Fitting a helical minibinder to a bacterial DUF4325 domain

The site on this bacterial DUF4325 domain-containing protein posed a mixed chemical problem. Valines, leucines and prolines offered nonpolar surface to cover, but they lay among charged and hydroxyl-bearing side chains that are costly to strip of water.

Target sequence: MQTINLKKFGTVLISRPEGLEAFRAIRPSLNTSQPVAVDFEGVLTVTSGWFDEFLTNLAEHFSGRVELLPTANASVRAVLPVLAVQRDDAAAGVLKRAMTVMNLPTLS

Starting binder, 80 residues: DFEKAFNKLSPSKKAAVRLLMEEIKLQKEELKRLEKEGKEENKEDIRWAKKELKILKKSFIKVFGKKNGKKYLKEYFGLN

Predicted complex (target, then binder):
Amino acid sequence: MQTINLKKFGTVLISRPEGLEAFRAIRPSLNTSQPVAVDFEGVLTVTSGWFDEFLTNLAEHFSGRVELLPTANASVRAVLPVLAVQRDDAAAGVLKRAMTVMNLPTLS
Amino acid sequence: DFEKAFNKLSPSKKAAVRLLMEEIKLQKEELKRLEKEGKEENKEDIRWAKKELKILKKSFIKVFGKKNGKKYLKEYFGLN
């Protein structure tokens, strides 16, 4: 299983356009015949917009076969419940599984 | 009222809602700054800021429900 280390894009991940560009930068190297993992190690801060854009595109590309590795990062743990609220795209299952593993509550 | 609704949330839910509130505040301030500095010169950045604010408002409404969410957005952030 291939792993994307988000810290390669920086330790502070802020804008939605940058999240889109991060996905586009790695898309040619991704092998969709296998699932992909996302690793938050080394990231200090991520906004909901950056991760929403990155994950939405990644999950669509992998037909939802994306796993978010557990993290103690408070920024990530606050972002995931916000992004998971009432969505029905490929990222919905990805977020639900990650929140279950990380013991994070649904907001709605 | 919003403060009462917020105080009833679990610690994990408070953290997520606090993030959302902070991001809304920052996008409002960014949009105001961009428009003051030059609407035509900052046209692209203004479009992105408006899009982000719209997405954040939708997330807020999903959390609190349409009626209360819209009410709290207007009263607390001055947003419609």

All structures and effects on binding described here came from a prediction model, not from laboratory tests.

The binder met the target with its second and third helices. Each candidate was made from the best design so far, the incumbent, and compared with it. Residues below belong to the binder unless marked as the target's.

The first candidate had arginine in place of Glu52, which formed a salt bridge from the third helix to target Arg16. It underperformed badly in silico, and the model found no reliable binding arrangement. Replacing an attraction with two facing positive charges was the likely cause.

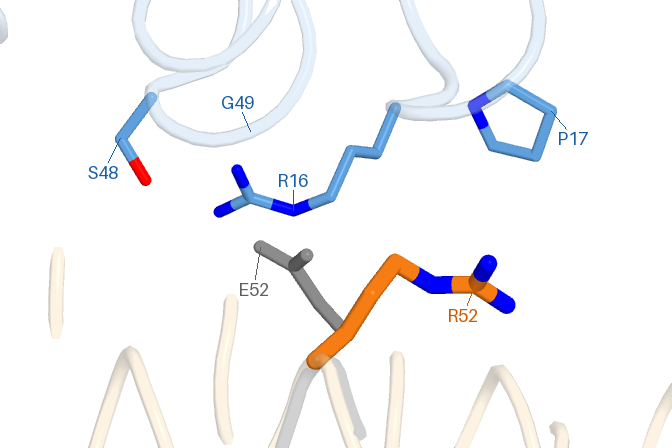
Arginine (orange) in place of Glu52 (gray), laid onto the earlier pose beside target Arg16 and Pro17 (blue). In every panel, a dashed line is a polar contact in that particular model; the text goes by what most predictions agree on, which may be fewer bonds.

Next came methionine in place of Glu23 and glutamine in place of Lys62. Glu23, on the second helix, touched target Thr47 and hydrogen-bonded to the side chain and backbone of target Ser48. Lys62, on the third, lay against target Val85 and Gln86. The pair was predicted to be strongly deleterious and left the docking uncertain. Methionine could hardly replace those hydrogen bonds, though either swap might have been responsible.

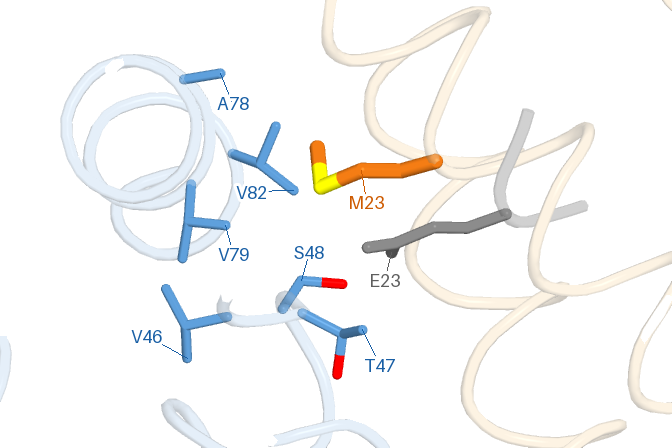
Methionine in place of Glu23, with target Thr47, Ser48 and Val79.

Another candidate put tryptophan in place of Glu52, the partner of target Arg16. It fell far below the incumbent in silico, without a dependable pose. Tryptophan can stack against arginine, but here a bulky neutral ring apparently could not stand in for a negative charge.

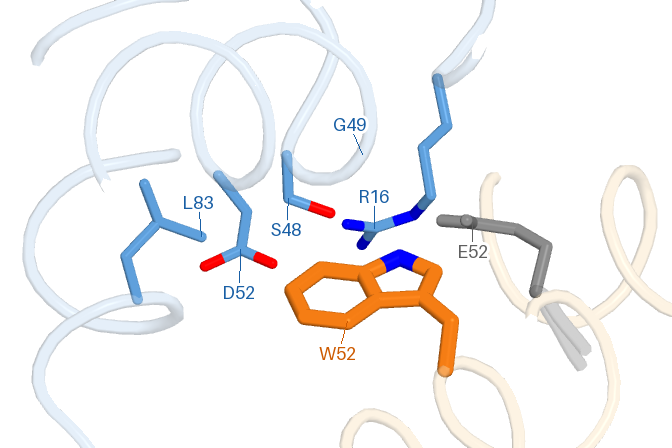
Tryptophan in place of Glu52, near target Arg16, Ser48 and Gly49.

Aspartate in place of Glu23 shortened the acid that met target Thr47 and Ser48. The predicted effect was severely deleterious. Asp23 still bonded to the serine's side chain but lost its backbone and the threonine, suggesting that reach mattered as well as charge.

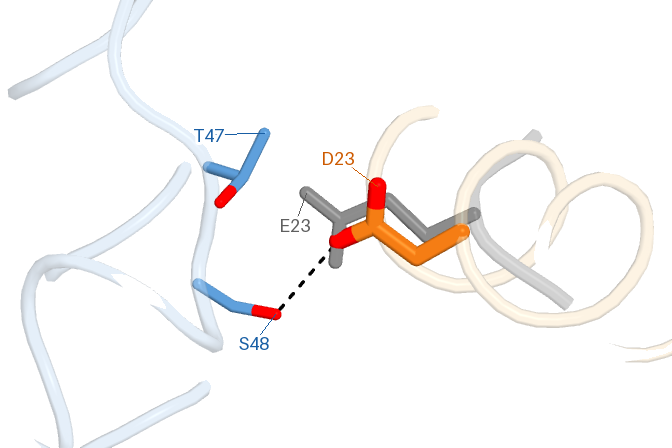
Aspartate in place of Glu23, beside target Thr47 and Ser48.

Methionine in place of Leu20, which rested on target Val82, was combined with isoleucine in place of Glu23, the hydrogen-bonding partner of target Ser48. This candidate underperformed heavily in silico and could not be placed with confidence. Losing the carboxylate was a plausible cause, although Met20 was never tested separately.

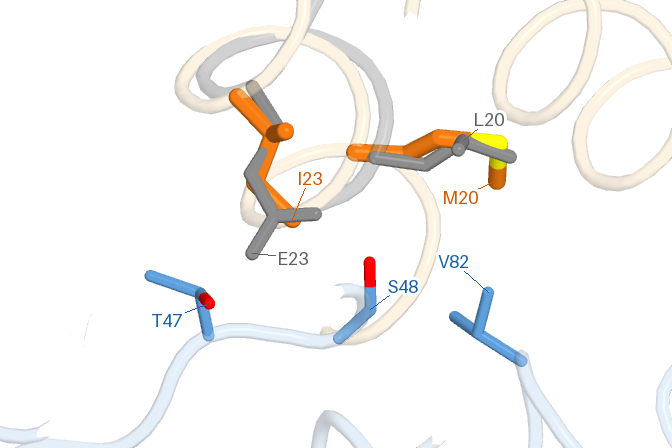
Isoleucine in place of Glu23 and methionine in place of Leu20, laid onto the earlier pose by target Thr47, Ser48 and Val82.

Methionine in place of Lys62 removed the charge lying against target Val85 and Gln86. It was predicted to be highly deleterious. Met62 kept both neighbors, while Trp48 gained target Glu53 and Ile55 lost target Arg16. These contacts did not explain so large a drop, but the lysine seemed to offer more than a greasy stem.

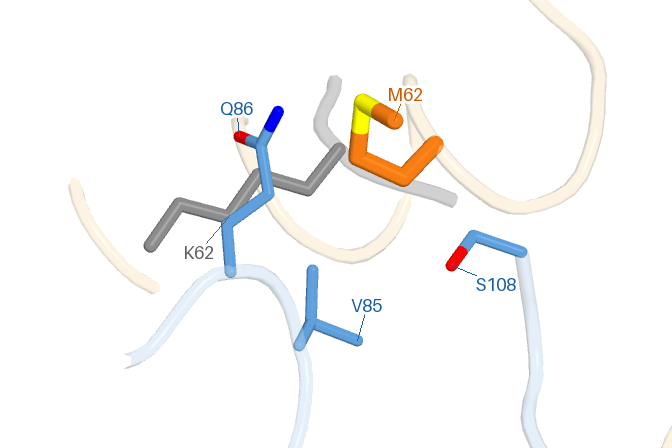
Methionine in place of Lys62, with target Val85, Gln86 and Ser108.

Aspartate in place of Glu52 shortened the acid paired with target Arg16. This candidate outperformed the starting design in silico and became the incumbent. Asp52 kept the salt bridge and also nestled against the arginine. Trp48 reached target Glu53, and Lys51 came up against target Arg16 despite their like charges, while Ile55 lost that arginine and Lys62 lost target Gln86. The shorter acid probably allowed a snugger fit here.

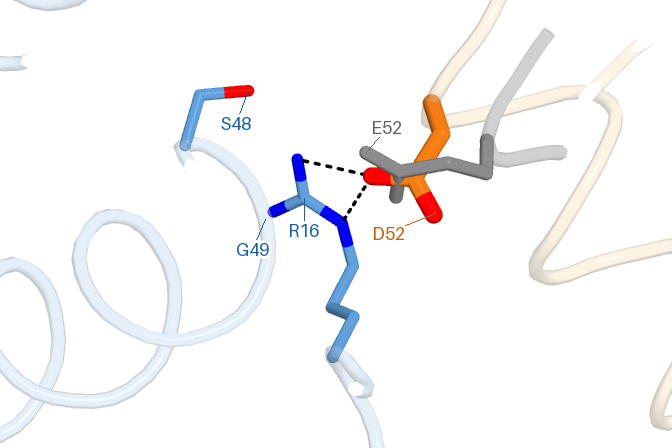
Aspartate in place of Glu52, with target Arg16, Ser48 and Gly49.

Proline in place of Ser12, which touched target Pro105, came with methionine in place of Leu26, which had no lasting target contact. Together these second-helix swaps were predicted to be neutral, and neither was kept. Pro12 met the same target proline, Met26 stayed out of the interface, and Lys62 regained target Gln86. The largely unchanged contacts fitted the flat result.

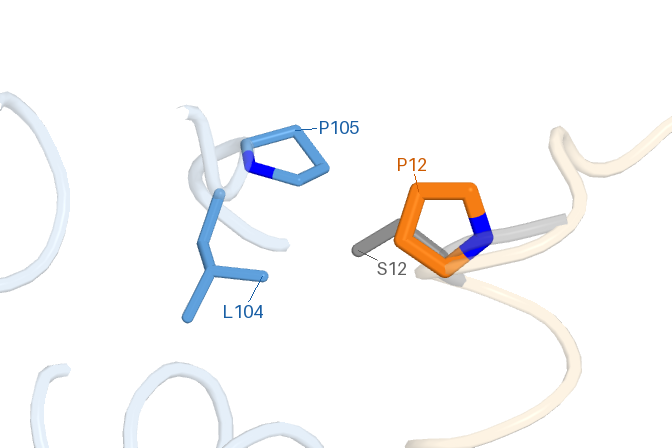
Proline in place of Ser12, next to target Leu104 and Pro105.

Proline in place of Ser12, at the contact with target Pro105, was then paired with serine in place of Glu22, a second-helix residue with no stable target contact. The combination was predicted to be beneficial, and both swaps entered the incumbent. Pro12 and Lys13 both lay against target Pro105, while Ser22 found no partner. Proline may have steadied the start of the helix, or losing a charge may have helped, but neither swap was isolated.

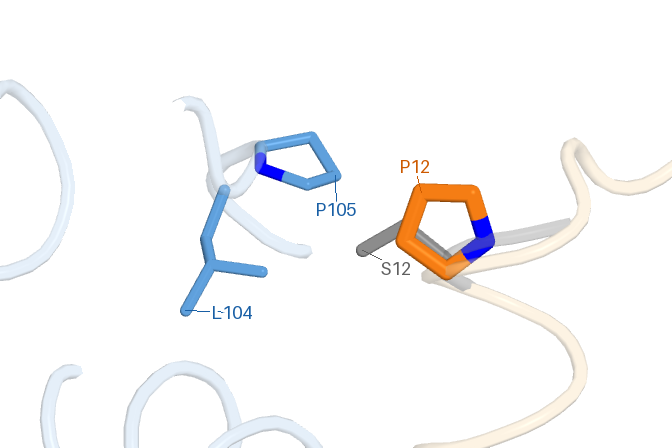
Proline in place of Ser12 in the candidate carrying Ser22, with target Leu104 and Pro105.

Methionine in place of Lys13 altered the side chain spanning target Pro105 and Leu107. In silico it underperformed by a wide margin. Met13 retained both contacts, but on the third helix Lys58 lost its hold on target Val85, including a backbone hydrogen bond, and Ser59 left target Val82. The lysine may have helped seat the whole binder.

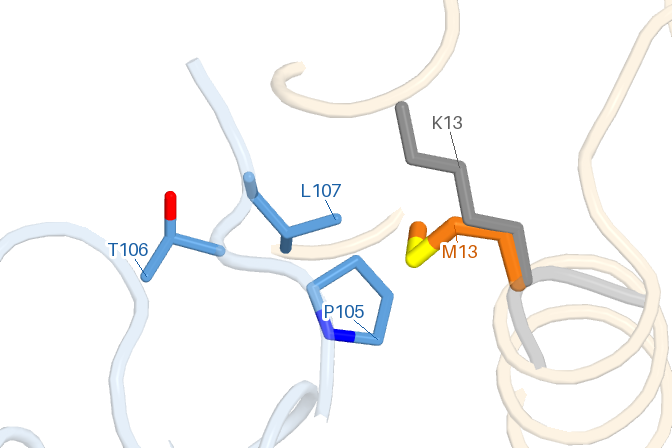
Methionine in place of Lys13, alongside target Pro105, Thr106 and Leu107.

Aspartate in place of Glu23, the contact to target Thr47 and Ser48, was tried on the updated incumbent. The swap was predicted to be strongly deleterious here too. Only the bond to the serine's side chain survived at this position, and although Ala16 settled against target Leu107, Lys58 let go of target Val85. Aspartate again looked too short.

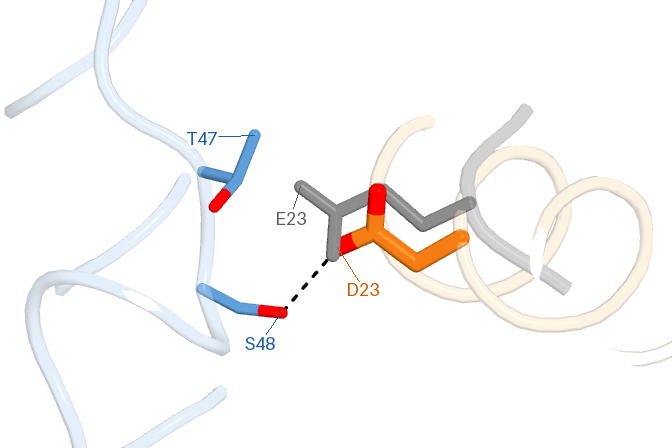
Aspartate in place of Glu23 on the updated binder, near target Thr47 and Ser48.

Aspartate in place of Pro12 brought a charge to the contact with target Pro105. The prediction was neutral, so proline stayed. Asp12 maintained the contact, which suggested a tolerant position with no strict need for a ring.

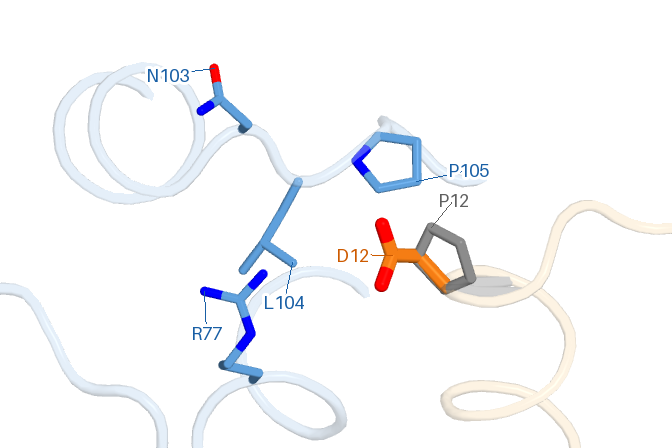
Aspartate in place of Pro12, with target Arg77, Leu104 and Pro105.

Glutamine in place of Ala16 enlarged a second-helix residue that only grazed target Ala78, Val82 and Leu107. The candidate greatly underperformed in silico. Gln16 touched target Pro81 and Leu107 and bonded to the backbone of target Pro105. Lys13 gained a backbone bond to target Leu107 but lost target Pro105, Lys58 lost its bond to target Val85, and Ser59 slipped off target Val82. The added bulk probably wedged the partners apart, outweighing the new bonds.

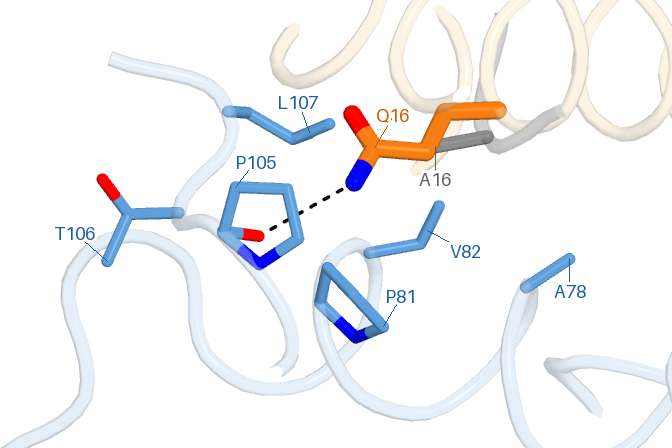
Glutamine in place of Ala16, among target Pro81, Val82, Pro105 and Leu107.

Glutamate in place of Asp52 restored the original acid at the salt bridge and close contact with target Arg16. The reversal was predicted to be deleterious. The bridge survived without the close packing, and Trp48 lost target Leu20 and Glu53. Gains at Ala16, Ile55 and Lys62 apparently did not compensate, supporting the shorter acid's better fit.

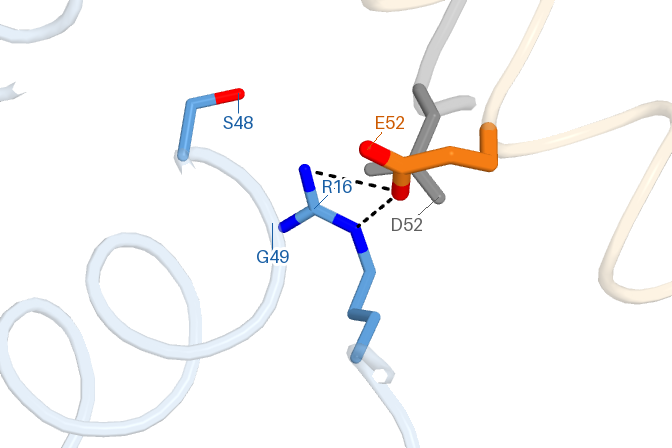
Glutamate in place of Asp52, facing target Arg16.

Glutamate in place of Asp52, opposite target Arg16, was also combined with tyrosine in place of Phe60, a third-helix residue without a persistent target contact. This pair performed on a par with the incumbent in silico and was not adopted. Glu52 again kept just the salt bridge, and Tyr60 made no regular contact. The tyrosine seemed to offset the longer acid, though the contacts did not reveal how.

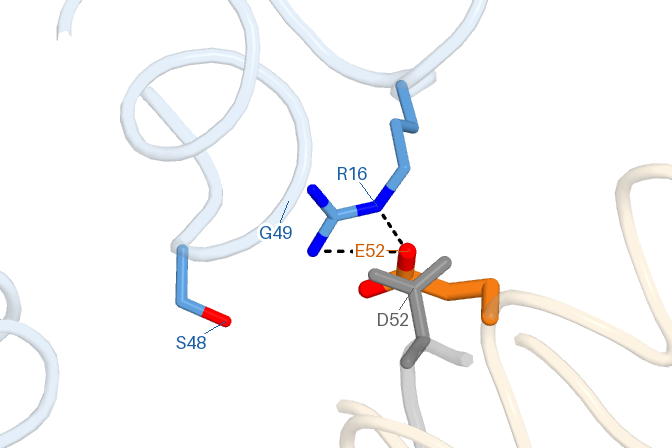
Glutamate in place of Asp52 in the candidate carrying Tyr60, with target Arg16, Ser48 and Gly49.

Tyrosine in place of Ala16, which brushed target Ala78, Val82 and Leu107, accompanied histidine in place of Leu19, which covered target Ala78 and Val79 from the second helix. The result was predicted to be severely deleterious. The binder shifted, with Tyr16 pressing on the alanine's former neighbors and His19 meeting target Ala74, Ser75 and Ala78. Pro12 and Lys13 lost their contacts with the target's tail. Crowding at position 16 was plausible, but histidine could have contributed.

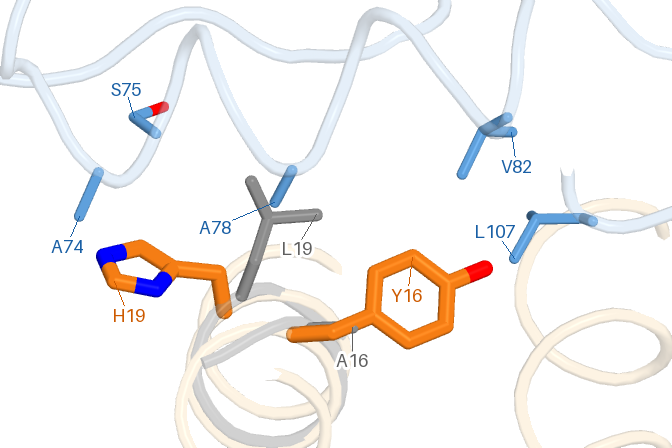
Tyrosine in place of Ala16 and histidine in place of Leu19, with the old binder laid onto the new pose near target Ser75, Ala78, Val82 and Leu107.

Phenylalanine in place of Leu19, over target Ala78 and Val79, was paired with asparagine in place of Ile55, which lightly touched target Arg16 and the target's own Asp52. The candidate underperformed sharply in silico. Both new residues kept the same neighbors, but Lys58 lost its backbone bond to target Val85. An oversized ring or asparagine's weaker helix preference could have disturbed the fit; the contacts did not settle which.

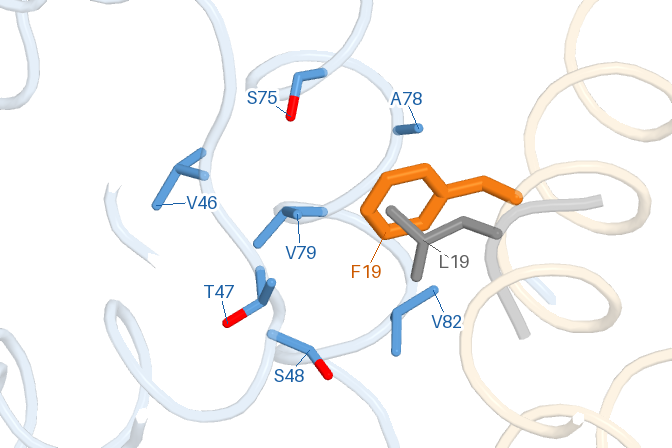
Phenylalanine in place of Leu19, near target Ala78, Val79 and Val82.

The best design overall carried Pro12, Ser22 and Asp52. It far outperformed the starting binder in silico, with a confidently predicted interface.

Final sequence: DFEKAFNKLSPPKKAAVRLLMSEIKLQKEELKRLEKEGKEENKEDIRWAKKDLKILKKSFIKVFGKKNGKKYLKEYFGLN

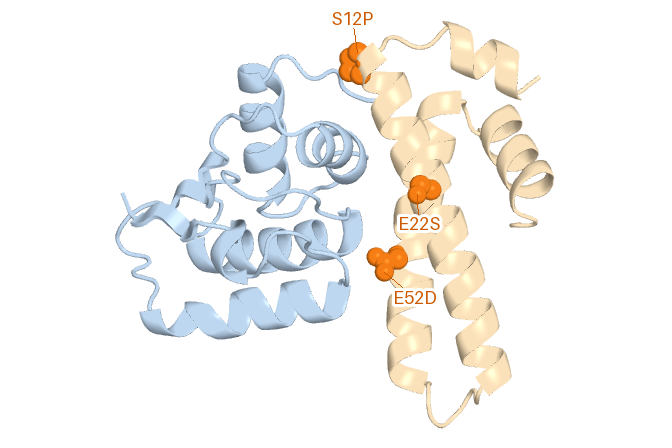
The final complex, with the target pale blue, the binder pale orange and the side chains changed from the start as orange spheres.

For this target, the predictions favored two acids of different lengths: glutamate at binder position 23, reaching target Thr47 and Ser48, and an acid at 52, preferably aspartate, against target Arg16. They also favored lysine over methionine at 13 and 62, along the target's tail and Val85, and a small residue at 16. Position 12 was permissive.

The rest of the modelled interface used Leu19 and Leu20 on the target's Ala78, Val79 and Val82 patch, Trp48 around target Pro17, Lys51 paired with target Glu53, and Val63 on target Leu107. Lys58 and Ser59 bonded to the backbone of target Val85 and Val82, respectively. None of these was varied alone, so their ideal side chains remained open. The predictions argued against removing either acid, shortening the one at 23, stripping the charge from Lys13 or Lys62, and adding bulk at 16, even when that bulk made new hydrogen bonds.